The surface this binder covers on its target, a BolA-like protein from leotiomyceta, consists of an exposed β-strand edge and the helical stretch beside it. Methionine and leucine side chains make it partly oily, while arginine and lysine add positive charge. The binder is an 84-residue minibinder.

Target sequence: MWKQETFYIQKSHENADHHKPDYLNDAESAIWDKLVTAFSPTELMVQDISGGCGSMYGIEIASEKFRGAGMLKQQRMVNAVLSGEMKSWHGVQLRTRTPE

Starting binder sequence: SKLERFIMKMKKLAKELIKEFKLKRVDVEYDPDDETLFLAVMVDSKDGDVIYFWFNVPKKYFSDAEYFKKLKKMAKEEIKKAQQ

This is the structural model for those sequences.
């Protein structure tokens, strides 16, 4: 469900590191900014998937900085950037990719 | 210690999740800087993607049976969704 809305918005003409969605709430916006700063991603989606409670987030991210890193390391790289925020979460659903 | 006992509970849960859902990998990780345990679950989705779930257990919950029940329930629900 949220994947369809995210794909629509991601295809709105520019890569994610240059085009921040208007619909992000404050928490999603803060996460977005940190990930853009750290990874300069070509694709980025950030969404509260806990029904607005702020306790669980879905993240999809594609970045050239992941190239050469295995899946576990890519996910640990994201986790390290978000460690402060993750203290207050129940969890995160994360998909990482290296750009084509 | 409290930490060691809770790690063992989480490792038991990790083995249970692997067996029940036929997962390749579930890890229990500890971050000493934040004093937080993580249940890290790798799921192959129906779409061919690999989805990674991190479920956090801060120190204040290390002997909290209610929080552990919630963690187990939440982990199973998210794994089921990812496999469908």

In the starting model, the binder's third strand pairs with the target's strand, with binder Tyr52 and Trp54 making backbone hydrogen bonds to target Leu94 and Val92. Around them, binder Glu29, Asp34 and Asp49 form salt bridges with target Arg76, Lys87 and Arg95, respectively.

All structures here are computed, and each change in binding reflects how a predicted interface is rated, with nothing measured. Every replacement is in the binder, and each variant is compared with the parent sequence, the best design up to that point.

## Variant 1: the second strand

Together, p.Thr36Ile and p.Ser45Asp are predicted to be strongly beneficial. Neither original residue holds a steady contact. Ile36 now lies against target Lys87, whose long hydrocarbon stem suits an oily neighbor, and Asp45 takes over the salt bridge to target Arg95 from binder Asp49. Binder Phe38 also settles against target Asn79 and Met86, and binder Asp34 hydrogen-bonds to target Ser83. Either replacement could drive the gain, and both enter the parent sequence.

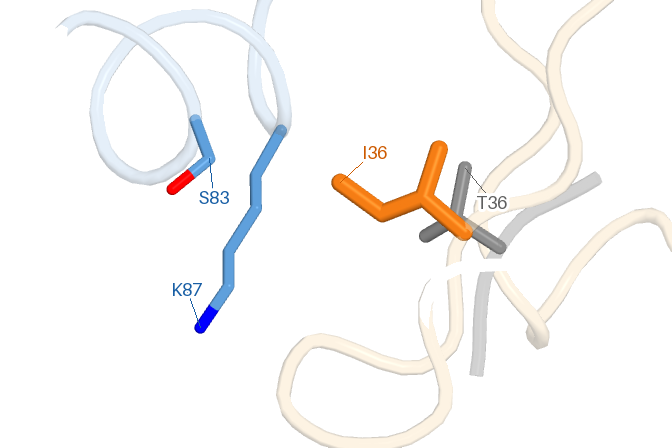
The p.Thr36Ile replacement near target Ser83 and Lys87, with the old side chain gray, the new one orange and target residues blue. These views use one predicted model apiece and draw its polar contacts as dashes; some don't hold up in repeat predictions, and the text doesn't count them.

## Variant 2: the loop and second strand

The variant carrying p.Asp34Glu, p.Ile36Thr and p.Phe38Glu ranks far worse. Glu34 keeps its charge but loses target Ser83 and Lys87, and Thr36 also lets go of Lys87. Glu38 hydrogen-bonds to target Asn79 but no longer covers Met86, and the binder shifts position. Polar side chains seem a poor exchange for this oily patch.

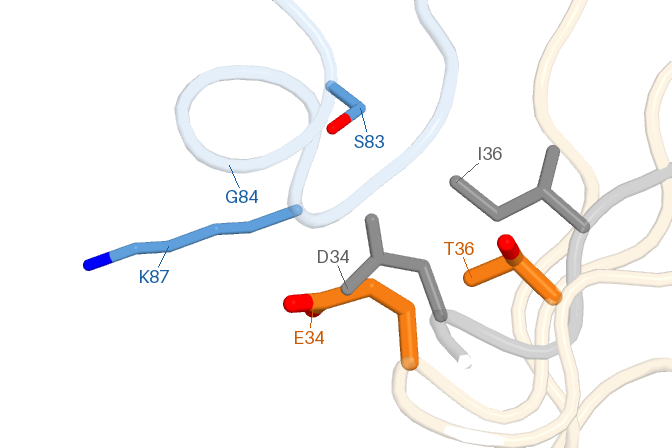
The p.Asp34Glu and p.Ile36Thr replacements near target Ser83, Gly84 and Lys87.

## Variant 3: positions 54 and 74

Combining p.Trp54Met with p.Met74His is predicted to be strongly deleterious. In the parent sequence, Trp54 rests on target Gln75, Asn79 and Val92 and hydrogen-bonds to Gln75. Met54 keeps the backbone pairing and touches target Asn79 and Met86, but has neither a broad ring nor a side-chain hydrogen-bond donor, a plausible cost. On the binder's second helix, position 74 moves from target His90 to target Met56.

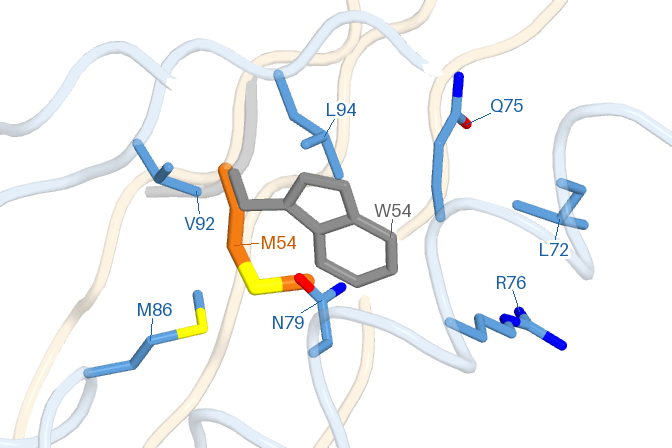
The p.Trp54Met replacement among target Gln75, Asn79, Met86 and Val92.

## Variant 4: positions 31, 38 and 52

With p.Asp31Leu, p.Phe38Thr and p.Tyr52Ser, the design ranks much worse. Position 31 has little contact before or after. Thr38 loses target Asn79 and Met86. Ser52 preserves the strand pairing and adds hydrogen bonds to target Gln75 and the Leu94 backbone, but gives up the tyrosine's contacts with target Met71 and Leu72. The new bonds probably cannot repay the loss of the aromatic rings.

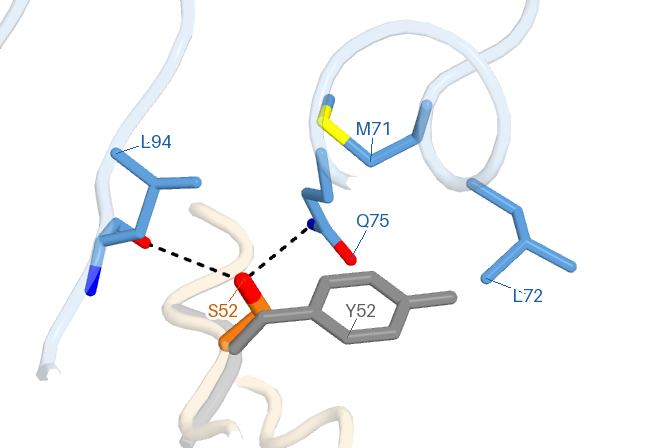
The p.Tyr52Ser replacement beside target Met71, Leu72, Gln75 and Leu94.

## Variant 5: the first strand and position 54

A large drop in rank follows p.Arg25Met, p.Asp27Arg and p.Trp54Tyr. Positions 25 and 27 previously only graze target Leu72. Met25 now rests on it, but Arg27 brings positive charge close to target Arg76. Since Tyr54 retains the tryptophan's contacts, including the hydrogen bond to target Gln75, repulsion is a reasonable suspect, though untested on its own.

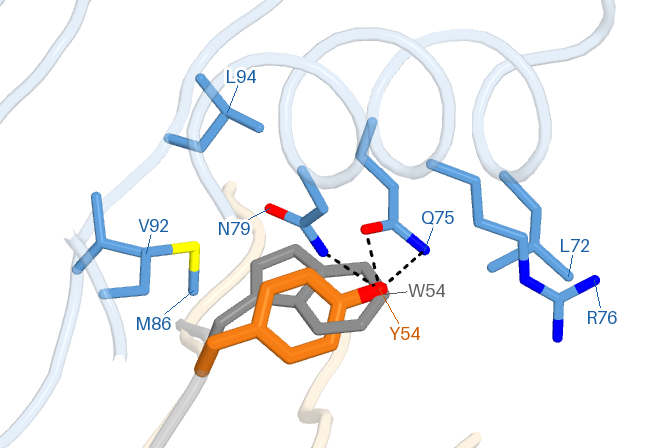
The p.Trp54Tyr replacement among target Gln75, Asn79, Met86 and Val92.

## Variant 6: positions 29 and 67

The pair p.Glu29Gln and p.Tyr67His is predicted to be highly deleterious. Uncharged Gln29 cannot keep the salt bridge to target Arg76. On the second helix, the shorter His67 loses the hydrogen bond that Tyr67 makes to target His90. Either loss could matter.

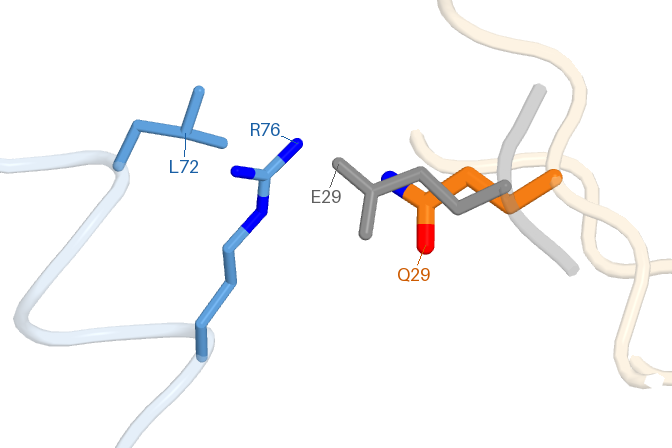
The p.Glu29Gln replacement near target Leu72 and Arg76.

## Variant 7: positions 29, 51 and 78

Introducing p.Glu29Pro, p.Ile51Ser and p.Glu78Gln makes the design rank worse. Pro29 forfeits the salt bridge to target Arg76. Ile51 lies across target Gln93 and Arg95, whereas Ser51 hydrogen-bonds to both but nestles only against Gln93. Gln78 touches target Met56 just as the glutamate does. The lost charge pair and reduced packing may both contribute.

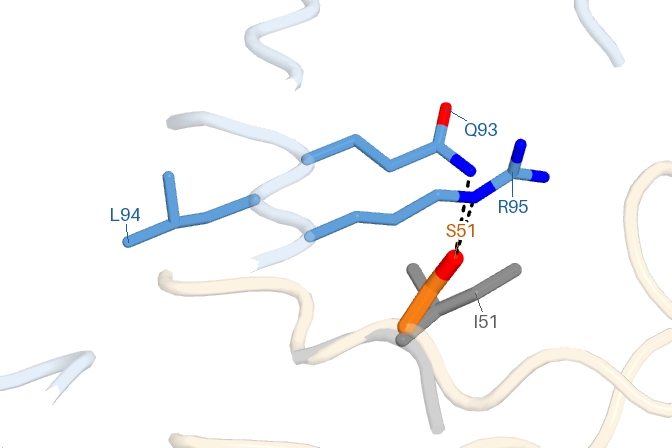
The p.Ile51Ser replacement beside target Gln93, Leu94 and Arg95.

## Variant 8: aspartate and lysine

The combination of p.Glu29Asp and p.Tyr67Lys ranks far worse. Asp29 still forms the salt bridge with target Arg76, while Lys67 loses the link to target His90. Because the charge pair survives, suspicion falls on removing the tyrosine, although the shorter acid may also have a cost.

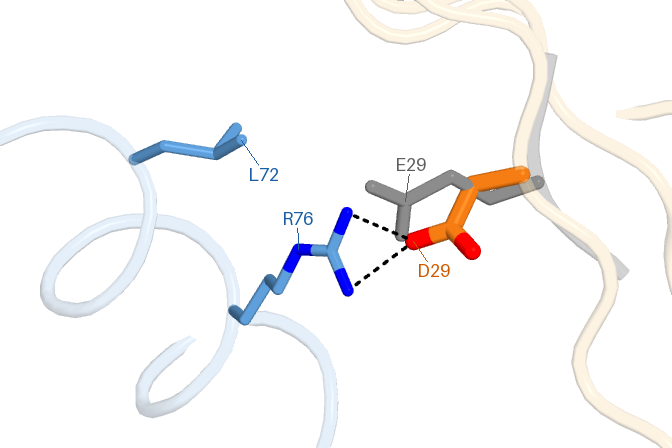
The p.Glu29Asp replacement near target Leu72 and Arg76.

## Variant 9: glutamine and methionine

Pairing p.Glu29Gln with p.Tyr67Met is predicted to be strongly deleterious. This time Gln29 trades target Arg76 for hydrogen bonds to target Gln75 and Asn79, and Met67 makes no lasting contact. Histidine, lysine and methionine at 67 all lose target His90 and all accompany large drops. That points to the tyrosine, but position 29 changes in each case too.

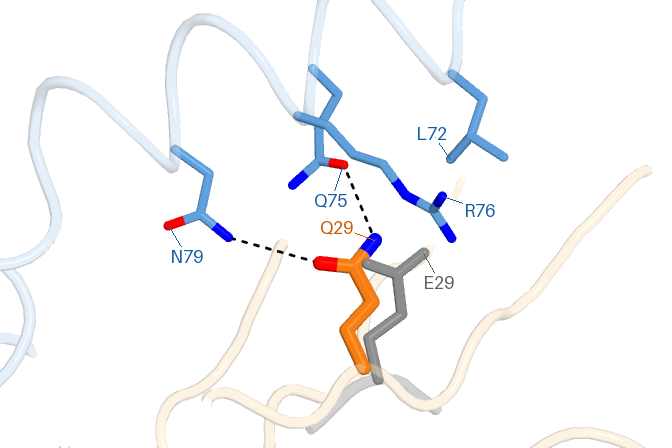
The p.Glu29Gln replacement among target Gln75, Arg76 and Asn79.

## Variant 10: positions 34, 38 and 50

The design ranks much worse with p.Asp34His, p.Phe38Leu and p.Val50Ser. His34 stays against target Ser83 and Lys87 but lacks the aspartate's hydrogen bond and salt bridge. Leu38 only brushes target Asn79 and Met86, and Ser50 largely withdraws from target Met71. Smaller side chains at 38 and 50 probably leave these methionines poorly covered.

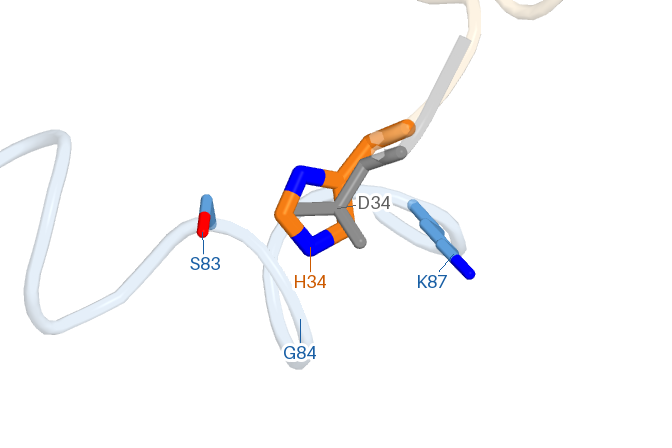
The p.Asp34His replacement near target Ser83, Gly84 and Lys87.

## Variant 11: neighbors on the third strand

Together, p.Ile51Val and p.Tyr52Trp are predicted to be beneficial. Val51 still lies on target Gln93 and Arg95, and Trp52 keeps target Met71, Leu72, Gln75 and the backbone bond to Leu94. Binder Trp54 gains target Leu72, while binder Phe38 leaves target Asn79. The larger ring may cover the oily patch more fully, though the replaced residues have the same partners as before. This variant becomes the parent sequence.

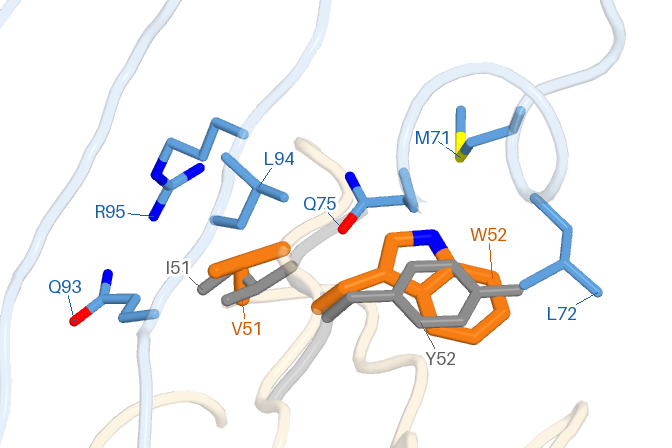
The p.Tyr52Trp and p.Ile51Val replacements beside target Met71, Leu72, Gln75, Gln93 and Arg95.

## Variant 12: positions 50, 56 and 74

The variant with p.Val50Ile, p.Asn56Pro and p.Met74Asn ranks better. Ile50 offers target Met71 a larger oily side chain. Pro56 stays against target Met86 and His90 but gives up the asparagine's hydrogen bonds to the target backbone at Met86, Trp89 and His90. Asn74 mostly releases target His90, and binder Phe53 gains target Met56. These contacts do not readily explain the improvement, though proline may stiffen the strand's end. All three replacements are carried forward.

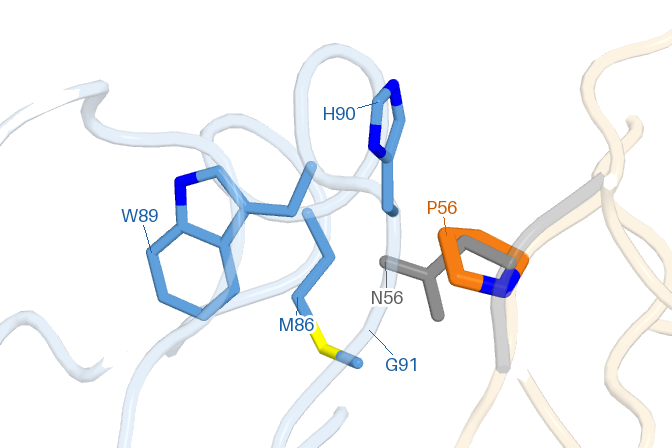
The p.Asn56Pro replacement beside target Met86, Trp89, His90 and Gly91.

## Variant 13: positions 36, 53 and 56

The set p.Ile36Trp, p.Phe53Ser and p.Pro56Val is predicted to be strongly deleterious. Trp36 spreads from target Lys87 onto Ser83 and Met86, while binder Phe38 loses Met86. Ser53 abandons the phenylalanine's packing on target Met56 and Gln93. Val56 restores the backbone bond to target His90 but no longer leans on it. Crowding at 36 or a gap at 53 could be responsible.

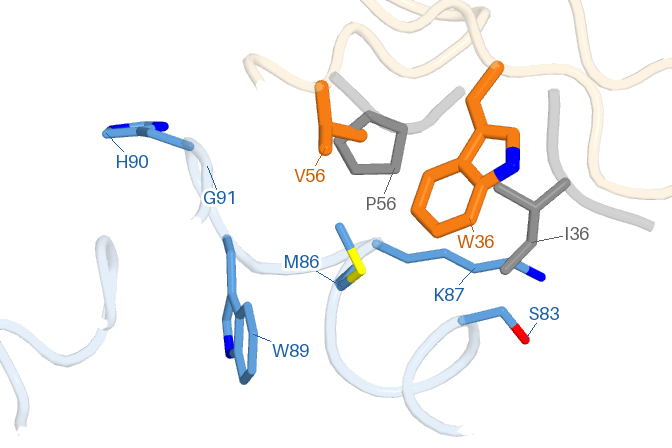
The p.Pro56Val and p.Ile36Trp replacements near target Ser83, Met86, Lys87 and His90.

## Variant 14: two leucines

Making p.Asp31Leu and p.Phe53Leu is predicted to be about neutral, so the parent sequence stays. Position 31 skims target Ser83 either way. Leu53 keeps target Gln93 but loses target Met56, and binder Asp34 loses its salt bridge to target Lys87. Neither lost contact appears indispensable here.

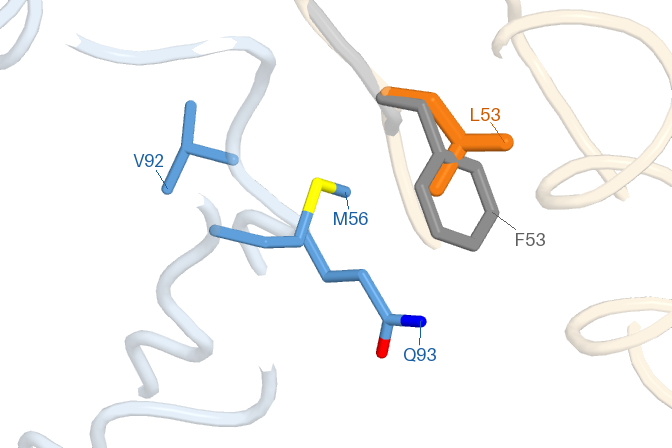
The p.Phe53Leu replacement near target Met56, Val92 and Gln93.

## Variant 15: positions 45 and 50

With p.Asp45Asn and p.Ile50Val, the design ranks worse. Uncharged Asn45 releases target Arg95, which pairs again with binder Asp49. Val50 still touches target Met71, with one carbon fewer. Both replacements undo features of earlier gains, suggesting that the acid at 45, the bulk at 50, or both are useful.

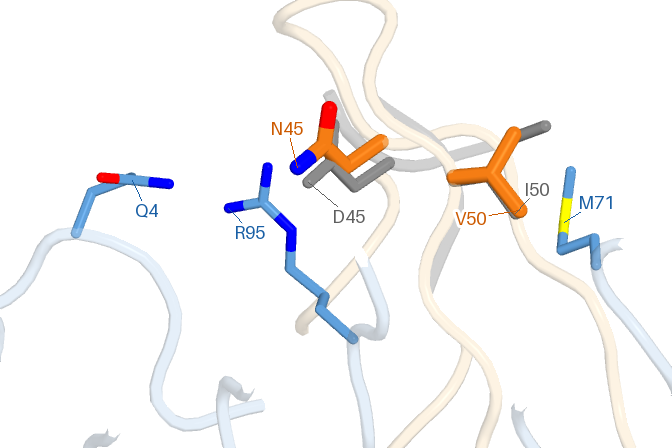
The p.Ile50Val and p.Asp45Asn replacements near target Gln4, Met71 and Arg95.

## Variant 16: positions 36 and 51

The rank is essentially unchanged by p.Ile36Leu and p.Val51Ile, and neither is kept. Leu36 still rests on target Lys87, and Ile51 on target Gln93 and Arg95. Both sites seem to accept similar oily side chains, which hints that Trp52 supplies the gain in variant 11.

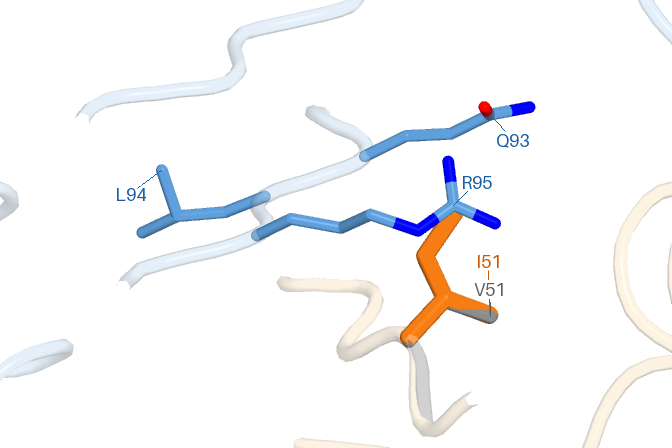
The p.Val51Ile replacement near target Gln93, Leu94 and Arg95, with the old binder laid onto the new pose.

## The resulting design

The best design is variant 12, which ranks far better than the start and has a confidently predicted interface. It carries p.Thr36Ile, p.Ser45Asp, p.Val50Ile, p.Ile51Val, p.Tyr52Trp, p.Asn56Pro and p.Met74Asn.

Final binder sequence: SKLERFIMKMKKLAKELIKEFKLKRVDVEYDPDDEILFLAVMVDDKDGDIVWFWFPVPKKYFSDAEYFKKLKKNAKEEIKKAQQ

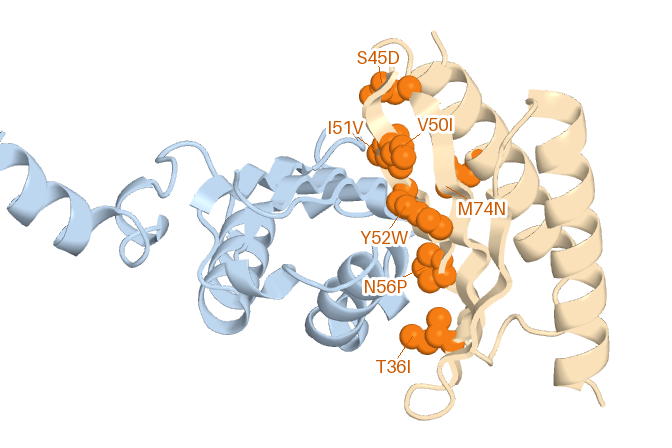
The final complex, with the target pale blue, the binder pale orange and side chains that differ from the start as orange spheres.

## What this target wants

Because every variant combines replacements, preferences at single positions remain inferences. The predictions favor a binder strand paired with target Val92 and Leu94, carrying large aromatics at 52 and 54, here both tryptophan, against target Met71, Leu72, Gln75 and Asn79.

Around that core, they favor oily side chains on the binder: isoleucine at 50 for target Met71, phenylalanine at 38 for target Met86, isoleucine or leucine at 36 for target Lys87, valine or isoleucine at 51, phenylalanine or leucine at 53, and proline at 56. They also favor binder Glu29 and Asp45 facing target Arg76 and Arg95, and keeping binder Asp34 and Tyr67.

The predictions disfavor positive charge near target Arg76, removing those acids, and shrinking the packing residues to small polar ones, even when the exchange adds hydrogen bonds.